User: The target is UPF0473 protein BT9727_4118 from Bacillus thuringiensis subsp. konkukian: MEENQITIVDEKGNEHLCEIIFTFDAEKFGKKSYVVFSPIGEVDEDGDQIYDAMAYEQNEEEGGTLLPIESEEEWEMVQEMFNTLADEQEAE

The starting antibody Fv is: VH: EVQLVESGAEVKKPGSSVKVSCKASGYISTSGIFHWVRQAPGQGLEWMGGILLKYGIAYYAQKFQGRVTITADESTSTAYMELSSLRSEDTAVYYCARYDKHEGEPYAVWGQGTTVTVSS VL: QSALTQPASVSGSLGQSVTISCTGTSSDSTRLKSQSWYQQHPGKAPNLMIYESNRPSGVSNRFSGSKSGNTASLTISGLQAEDEADYYCSSRLNISDIVFGGGTKLTVL

A model of the two together, with the target as the first chain:
Amino acid sequence: MEENQITIVDEKGNEHLCEIIFTFDAEKFGKKSYVVFSPIGEVDEDGDQIYDAMAYEQNEEEGGTLLPIESEEEWEMVQEMFNTLADEQEAE
Amino acid sequence: EVQLVESGAEVKKPGSSVKVSCKASGYISTSGIFHWVRQAPGQGLEWMGGILLKYGIAYYAQKFQGRVTITADESTSTAYMELSSLRSEDTAVYYCARYDKHEGEPYAVWGQGTTVTVSS
Amino acid sequence: QSALTQPASVSGSLGQSVTISCTGTSSDSTRLKSQSWYQQHPGKAPNLMIYESNRPSGVSNRFSGSKSGNTASLTISGLQAEDEADYYCSSRLNISDIVFGGGTKLTVL
């Protein structure tokens, strides 16, 4: 997690270079850290930046394994954190 | 009216740890973030990290990653900041702060500050 | 060294106006995003004066903020003795990380 970039492998085996947007720690779903990232050079159908997230265990040494976020409740937590940060940053 | 009240001043030895508390009184949104900011004598403000109270989600400035642990107790509306492996350059006033909005109007609330002195 | 550059000090006479600048460095992690201005009197906690283009309730309309490119400015008109304080700008390095400028000491002559 020292670099601003991370490589994510999708279910088809394709590698995607992503920009790390932010990271945070939480314990609600078992002492985990979370990384929110965006694939570099990719946009959705509306031209907006794509965001996704994965977890990893806080006790892992450098280079710990990324884990999918599988529960809807865990995804809601990640989404709320992202939205809270965006609201604090957003200008009028 | 929201107020943030911090724990009392601390005198610590190098190599020890300090834990500062920040209790909110009055109405606060559970979706807000408590921030920790420090200020060494005669120096400027330095952001350390924050916590989203609702989920206890903590995040940190890179400089402090590994030495700071920020936690919260949602039932008491209290945030905590623990700084380990203290050095003399950690002597500072430690503030908690919260940005929020009331009926669309932005406001910020700061604690009174906690003085931590690290001396041999 | 801070990612936001402020002058170390500025001064002005009673009744005049002063402007304090805050400039982001040219790196991919230090551009200005949202910016705020804080006033701090000696021994006191900082007080929010400007958030983006807004003044919080209770802040005098003598205080105004503006932004042009990578530089934000705080302007204080009709200087009063009580305006003598330290002033900090802040911004985001990214969506989560906050940075403060080094601070500007305002002296009212």
């Amino acid at each position: 997690m020292e670099e601003n970039q991370i490589t994510i492998v999708d279910e088809k085996g394709n590698e995607h270079l992503c920009e790390i947007i932010f990271t945070f720690d939480a314990e609600k779903f078992g002492k985990k850290s979370y990384v929110v990232f965006s694939p570099i050079g990719e946009v959705d159908e509306d031209g907006d930046q794509i965001y996704d997230a994965m977890a990893y265990e806080q006790n892992e040494e450098e280079g710990g394994t990324l884990l999918p976020i599988e529960s809807e409740e865990e995804w809601e937590m990640v989404q709320e954190m992202f939205n809270t940060l965006a609201d604090e940053q957003e200008a009028e | 009216e929201v107020q943030l009240v911090e724990s009392g001043a601390e005198v610590k030895k190098p190599g020890s740890s300090v834990k500062v508390s920040c209790k909110a009184s009055g109405y606060i949104s559970t979706s807000g973030i408590f921030h920790w900011v420090r200020q060494a004598p005669g120096q400027g403000l330095e952001w350390m990290g924050g916590i989203l109270l609702k989920y206890g989600i903590a995040y940190y400035a890179q400089k402090f990653q590994g030495r700071v642990t920020i936690t919260a107790d949602e039932s008491t509306s209290t945030a905590y900041m623990e700084l380990s492996s203290l050095r003399s350059e950690d002597t500072a006033v430690y503030y908690c702060a919260r940005y929020d909005k009331h009926e669309g109007e932005p406001y910020a609330v700061w604690g009174q500050g906690t003085t931590v002195t690290v001396s041999s | 060294q801070s990612a936001l550059t402020q002058p170390a000090s500025v001064s002005g006479s009673l009744g005049q106006s002063v402007t304090i600048s805050c400039t982001g460095t040219s790196s991919d992690s230090t551009r200005l995003k949202s910016q705020s201005w804080y006033q701090q009197h000696p021994g006191k906690a900082p007080n929010l004066m400007i958030y983006e283009s807004n003044r919080p309730s209770g802040v005098s309309n003598r205080f105004s903020g503006s932004k042009s490119g990578n530089t934000a400015s705080l302007t204080i008109s009709g200087l009063q003795a009580e305006d003598e304080a330290d002033y900090y700008c802040s911004s985001r390095l990214n969506i989560s990380d906050i940075v403060f400028g080094g601070g500007t000491k305002l002296t009212v002559l």

Reply: Every structure and binding outcome here is a computational prediction, not an assay result.

User: With each chain numbered sequentially, the antibody's marked H: (heavy) and L: (light), which way, if any, would H:p.Tyr99Asn move binding?

Reply: Sharply downward, by prediction. In CDR-H3, H:Tyr99 only grazes target Glu88, yet the variant has no reliable pose. So faint a contact doesn't explain the drop.

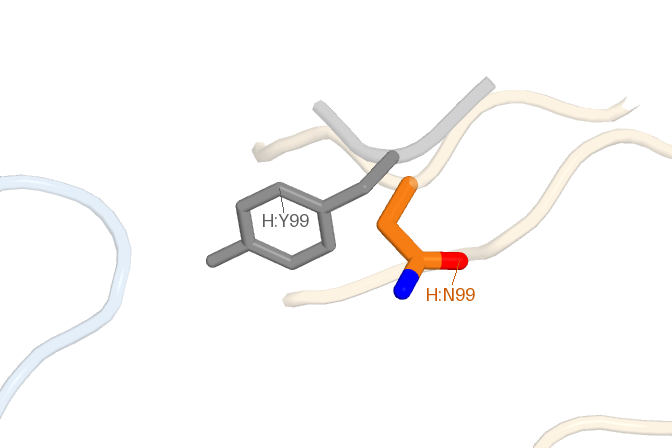
H:p.Tyr99Asn, old binder overlaid on the new pose, with the old side chain gray, the new orange, and no target residue (otherwise blue) near enough to draw. Only one of the repeated predictions is pictured each time, with dashes for its possible hydrogen bonds; the description keeps to bonds found in a majority of the models.

User: Where does a variant with H:p.His35Tyr, H:p.Ala58Asn and H:p.Tyr59Phe land relative to the incumbent, still the starting design?

Reply: Far below it in predicted binding. In the incumbent, H:His35 hydrogen-bonds to target Glu88, H:Ala58 pairs backbones with Asp25, and H:Tyr59 rests against Phe24, Met81 and Leu85. No dependable complex emerges afterward, and the blame can't be apportioned.

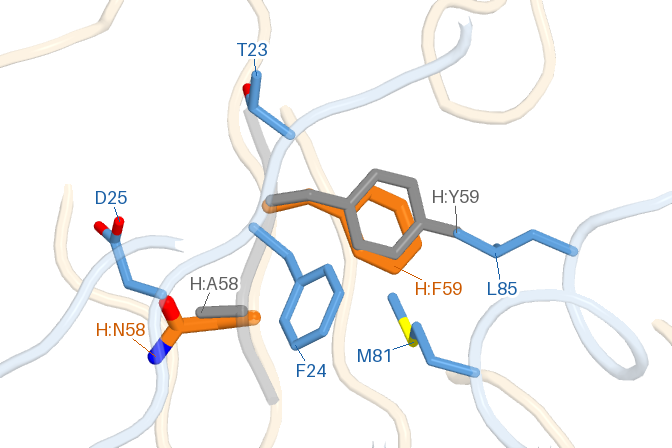
H:p.Tyr59Phe and H:p.Ala58Asn beside target Phe24, Asp25, Met81 and Leu85.

User: Are H:p.Ser31Lys, H:p.Ile33Tyr and H:p.Tyr55Lys likely to make the antibody stickier?

Reply: No, likely about the same, so the incumbent stays. The pose differs, however. H:Tyr33 meets target Glu76, whereas isoleucine lies against Thr84, Leu85 and Glu88. H:Lys55 replaces tyrosine's packing and hydrogen bond with a salt bridge to Glu80, and H:Lys31 finds no steady partner.

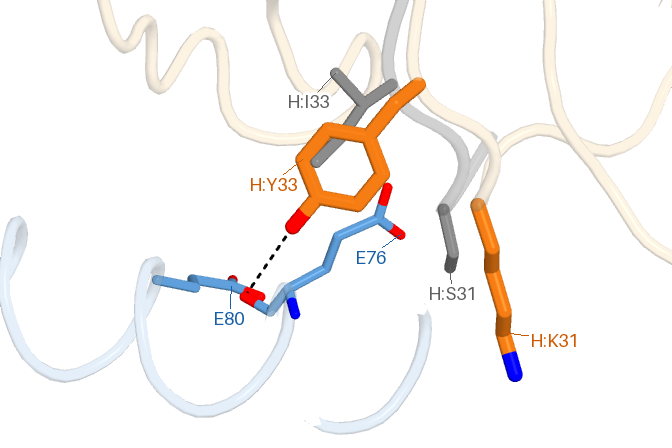
H:p.Ile33Tyr and H:p.Ser31Lys with target Glu76 and Glu80, old binder overlaid on the new pose.

User: Is binding preserved, improved or reduced following H:p.Ala58Ser, L:p.Lys33Asn and L:p.Arg92Glu?

Reply: Greatly reduced, by prediction, with no trustworthy pose. L:Arg92 forms a salt bridge with target Glu88, so glutamate there may be repelled, though this step doesn't isolate that change.

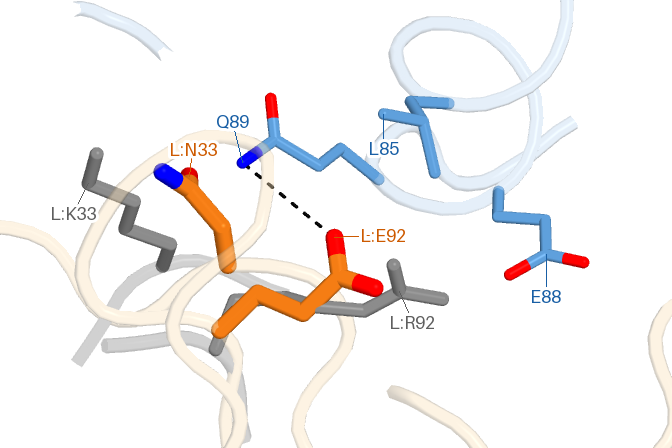
L:p.Arg92Glu and L:p.Lys33Asn near target Leu85, Glu88 and Gln89.

User: Is the antibody a worse binder after L:p.Arg92Tyr?

Reply: No, it is predicted to bind far better and becomes the incumbent. This CDR-L3 residue trades its salt bridge to target Glu88 for a hydrogen bond and packs against Gln89. That glutamine leaves L:Ser34 and bonds to the backbones of L:Asn94 and L:Ile95. Tyrosine plausibly suits this helix by offering both a polar tip and a broad packing face.

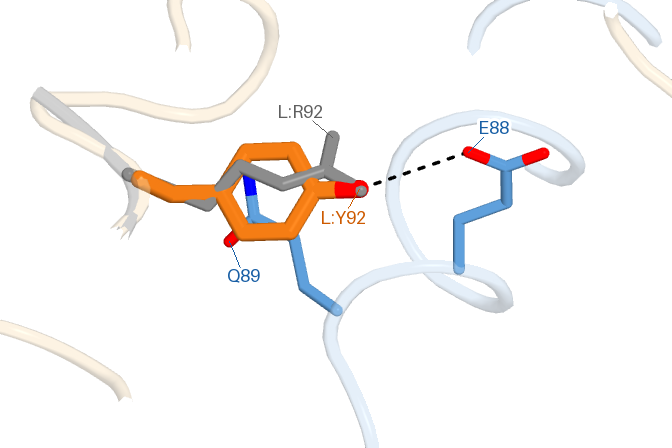
L:p.Arg92Tyr with target Glu88 and Gln89.

User: In what direction, if any, would H:p.Ser31Tyr move binding?

Reply: Downward, as modelled. Either side chain at this CDR-H1 position merely brushes target Glu80 and Thr84. H:Lys54 stops packing against Glu80, which may contribute, while contacts around target Ala91 and Glu92 reshuffle.

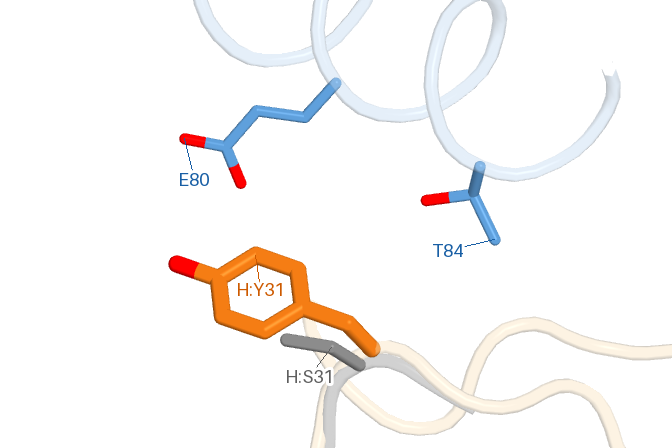
H:p.Ser31Tyr near target Glu80 and Thr84.

User: Where do H:p.Ala58Thr, H:p.Pro106Arg and L:p.Ile95Leu together land relative to the incumbent?

Reply: Above it in the predictions, and all three carry forward. Where proline has no lasting contact, H:Arg106 in CDR-H3 makes a salt bridge with target Asp87 and hydrogen-bonds to its backbone. L:Leu95 keeps the hydrophobic patch of Ile21, Phe22, Phe82, Leu85 and Ala86, exchanging a backbone bond to Gln89 for one to Ile21. H:Thr58 retains the Asp25 pairing. The added positive charge suits this acidic target, but no change can be credited alone.

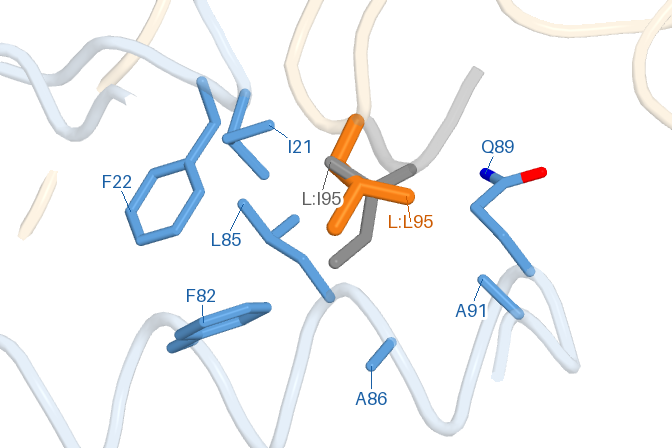
L:p.Ile95Leu among target Ile21, Phe22, Phe82, Leu85, Ala86 and Gln89.

User: Are H:p.Ile33Tyr, H:p.Lys54Ala and H:p.Thr58Trp likely to make it stickier?

Reply: No, likely much less sticky, with no convincing pose. Alanine cannot keep the salt bridge from H:Lys54 to target Glu80, and the large rings might crowd Thr84, Glu88 or the Asp25 pairing. Any of these could matter.

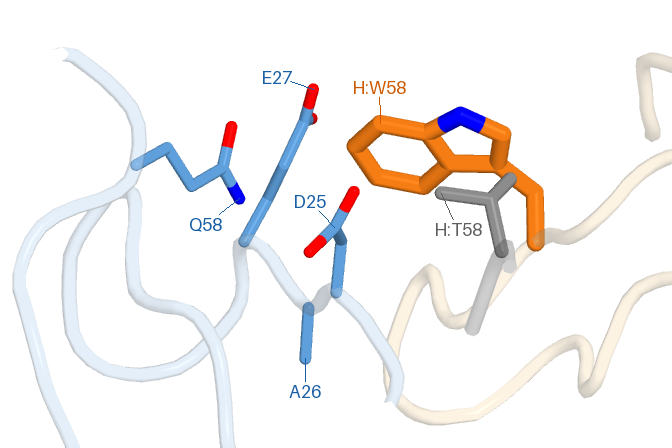
H:p.Thr58Trp beside target Asp25, Ala26, Glu27 and Gln58.

User: Following H:p.Ile57Ala and H:p.Tyr99Asn, is binding preserved, improved or reduced?

Reply: Slightly improved, by prediction, making this the incumbent. In CDR-H2, the smaller H:Ala57 still touches target Phe24 and Met81 but gives up Met77. H:Asn99 grazes Glu88, as tyrosine does. These contacts don't explain the gain. Since H:p.Tyr99Asn alone fares so badly in the starting design, its effect seems to depend on the other residues present.

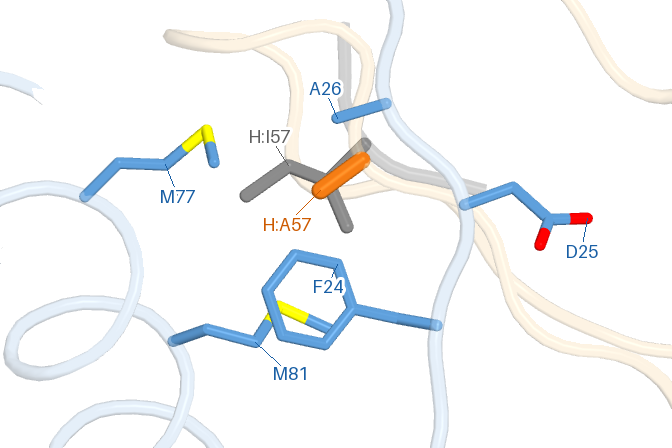
H:p.Ile57Ala with target Phe24, Met77 and Met81.

User: Is it a worse binder than the incumbent after H:p.Ser31Gly and H:p.Glu105Lys?

Reply: No, it is expected to bind about equally, and neither change is kept. Glycine loses the hydrogen bonds H:Ser31 now makes to target Glu80 and Thr84, perhaps offset by new CDR-H3 contacts. Neither H:Glu105 nor its lysine replacement steadily engages the target.

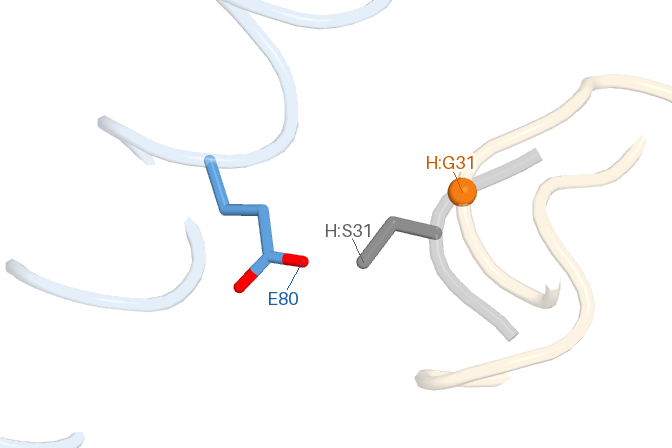
H:p.Ser31Gly near target Glu80.

User: Which way, if any, would L:p.Lys33Ile move binding?

Reply: Predicted binding stays put, as does the incumbent. Both side chains only skim target Gln89, suggesting this CDR-L1 position is peripheral. Elsewhere, H:Lys101 gains salt bridges to Glu90 and Glu92, while H:Ser31 loses its Glu80 bond.

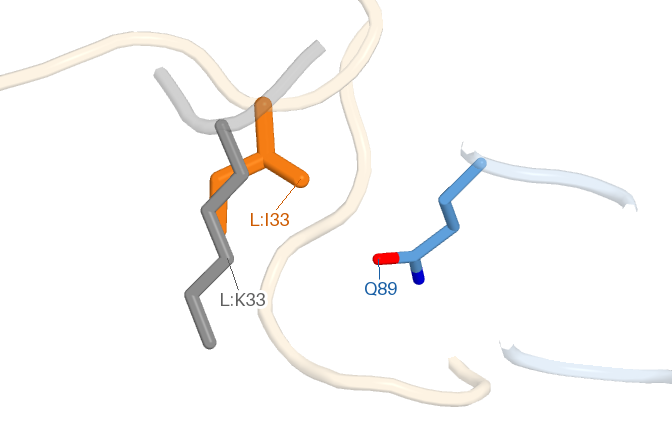
L:p.Lys33Ile beside target Gln89.

User: Where does the L:p.Leu95Met variant land?

Reply: On par in computed binding, so leucine remains. Methionine covers the same hydrophobic patch, with a backbone hydrogen bond to target Gln89 in place of packing there. The patch apparently accepts nonpolar side chains of similar size.

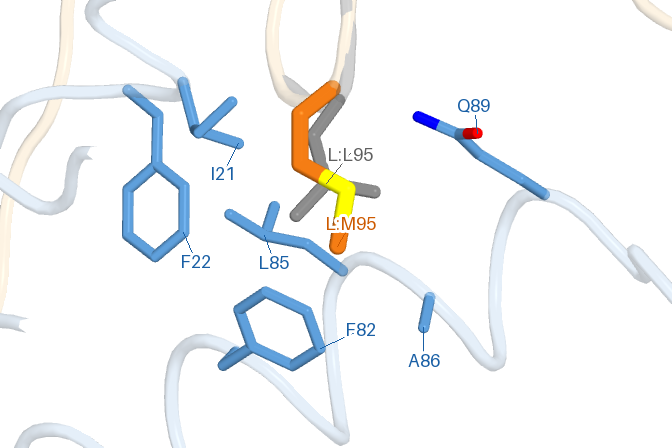
L:p.Leu95Met among target Ile21, Phe22, Phe82, Leu85, Ala86 and Gln89.

User: Would H:p.Ser31Thr, H:p.Lys54Arg and H:p.Ala57Gln make the antibody stickier?

Reply: No, it is predicted to be far less sticky, in a different pose. H:Arg54 keeps the salt bridge to target Glu80, but H:Thr31 lacks serine's hydrogen bonds, and H:Gln57 leaves Phe24 and Met81 for Ala26 and Glu27. Polar glutamine may fit that greasy surface poorly, though its effect isn't isolated.

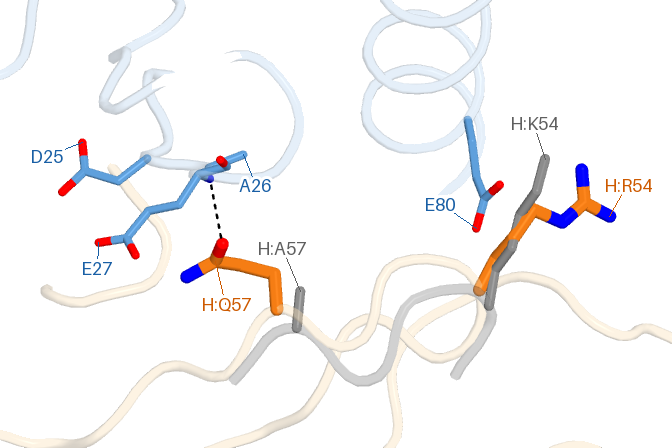
H:p.Ala57Gln and H:p.Lys54Arg with target Asp25, Ala26, Glu27 and Glu80, old binder overlaid on the new pose.

User: Is binding preserved, improved or reduced following H:p.Phe34Ile and L:p.Asn54Ser?

Reply: Preserved, as modelled, and the incumbent stands. Neither H:Phe34 nor its replacement holds onto the target, while L:Ser54 in CDR-L2 gains a hydrogen bond to the backbone of target Ala91. Losses elsewhere, including the bridge from H:Arg106 to Asp87, may cancel the gains.

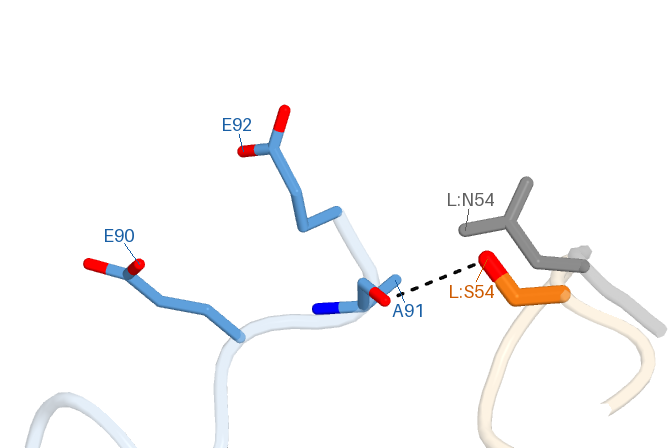
L:p.Asn54Ser near target Glu90, Ala91 and Glu92.

User: Which design is best overall?

Reply: The one carrying L:p.Arg92Tyr, H:p.Ala58Thr, H:p.Pro106Arg, L:p.Ile95Leu, H:p.Ile57Ala and H:p.Tyr99Asn. It is predicted to bind far better than the start, with a confidently modelled interface: VH: EVQLVESGAEVKKPGSSVKVSCKASGYISTSGIFHWVRQAPGQGLEWMGGILLKYGATYYAQKFQGRVTITADESTSTAYMELSSLRSEDTAVYYCARNDKHEGERYAVWGQGTTVTVSS VL: QSALTQPASVSGSLGQSVTISCTGTSSDSTRLKSQSWYQQHPGKAPNLMIYESNRPSGVSNRFSGSKSGNTASLTISGLQAEDEADYYCSSYLNLSDIVFGGGTKLTVL

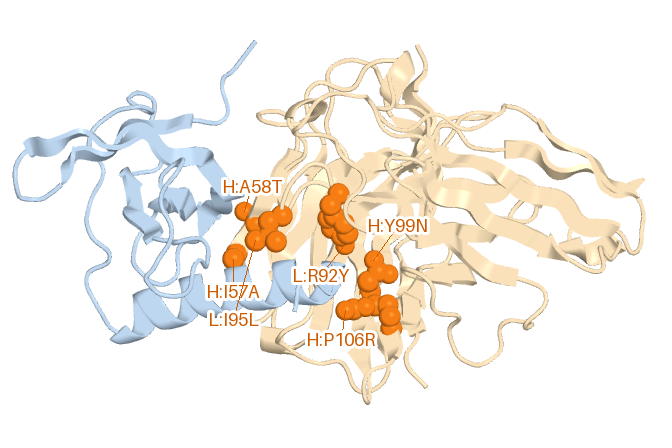
The final complex, target pale blue and antibody pale orange, with side chains differing from the start as orange spheres.

User: What does this target want from a binder?

Reply: The predictions favor nonpolar packing bordered by partners for the target's acidic side chains. A medium-sized hydrophobic residue such as L:Leu95 covers the patch around target Phe22 and Phe82, while H:Leu52, H:Ala57 and H:Tyr59 cover the surface around Met81. H:Thr58 pairs backbones with Asp25.

L:Tyr92 against target Glu88 and Gln89 gives the clearest single predicted gain, with H:Ile33 packing on Glu88 and H:His35 hydrogen-bonding to it. Target Glu80 takes positive H:Lys54 and hydrogen bonds from H:Ser31 and H:Tyr55, while Asp87 takes positive H:Lys101 and H:Arg106.

The predictions disfavor tyrosine in place of H:Ser31, and H:p.Tyr99Asn alone in the starting design. Less certainly, because they come in combined steps, they argue against an acid facing Glu88, losing the Glu80 salt bridge, a polar replacement for H:Ala57, and bulky rings replacing H:His35 or H:Thr58.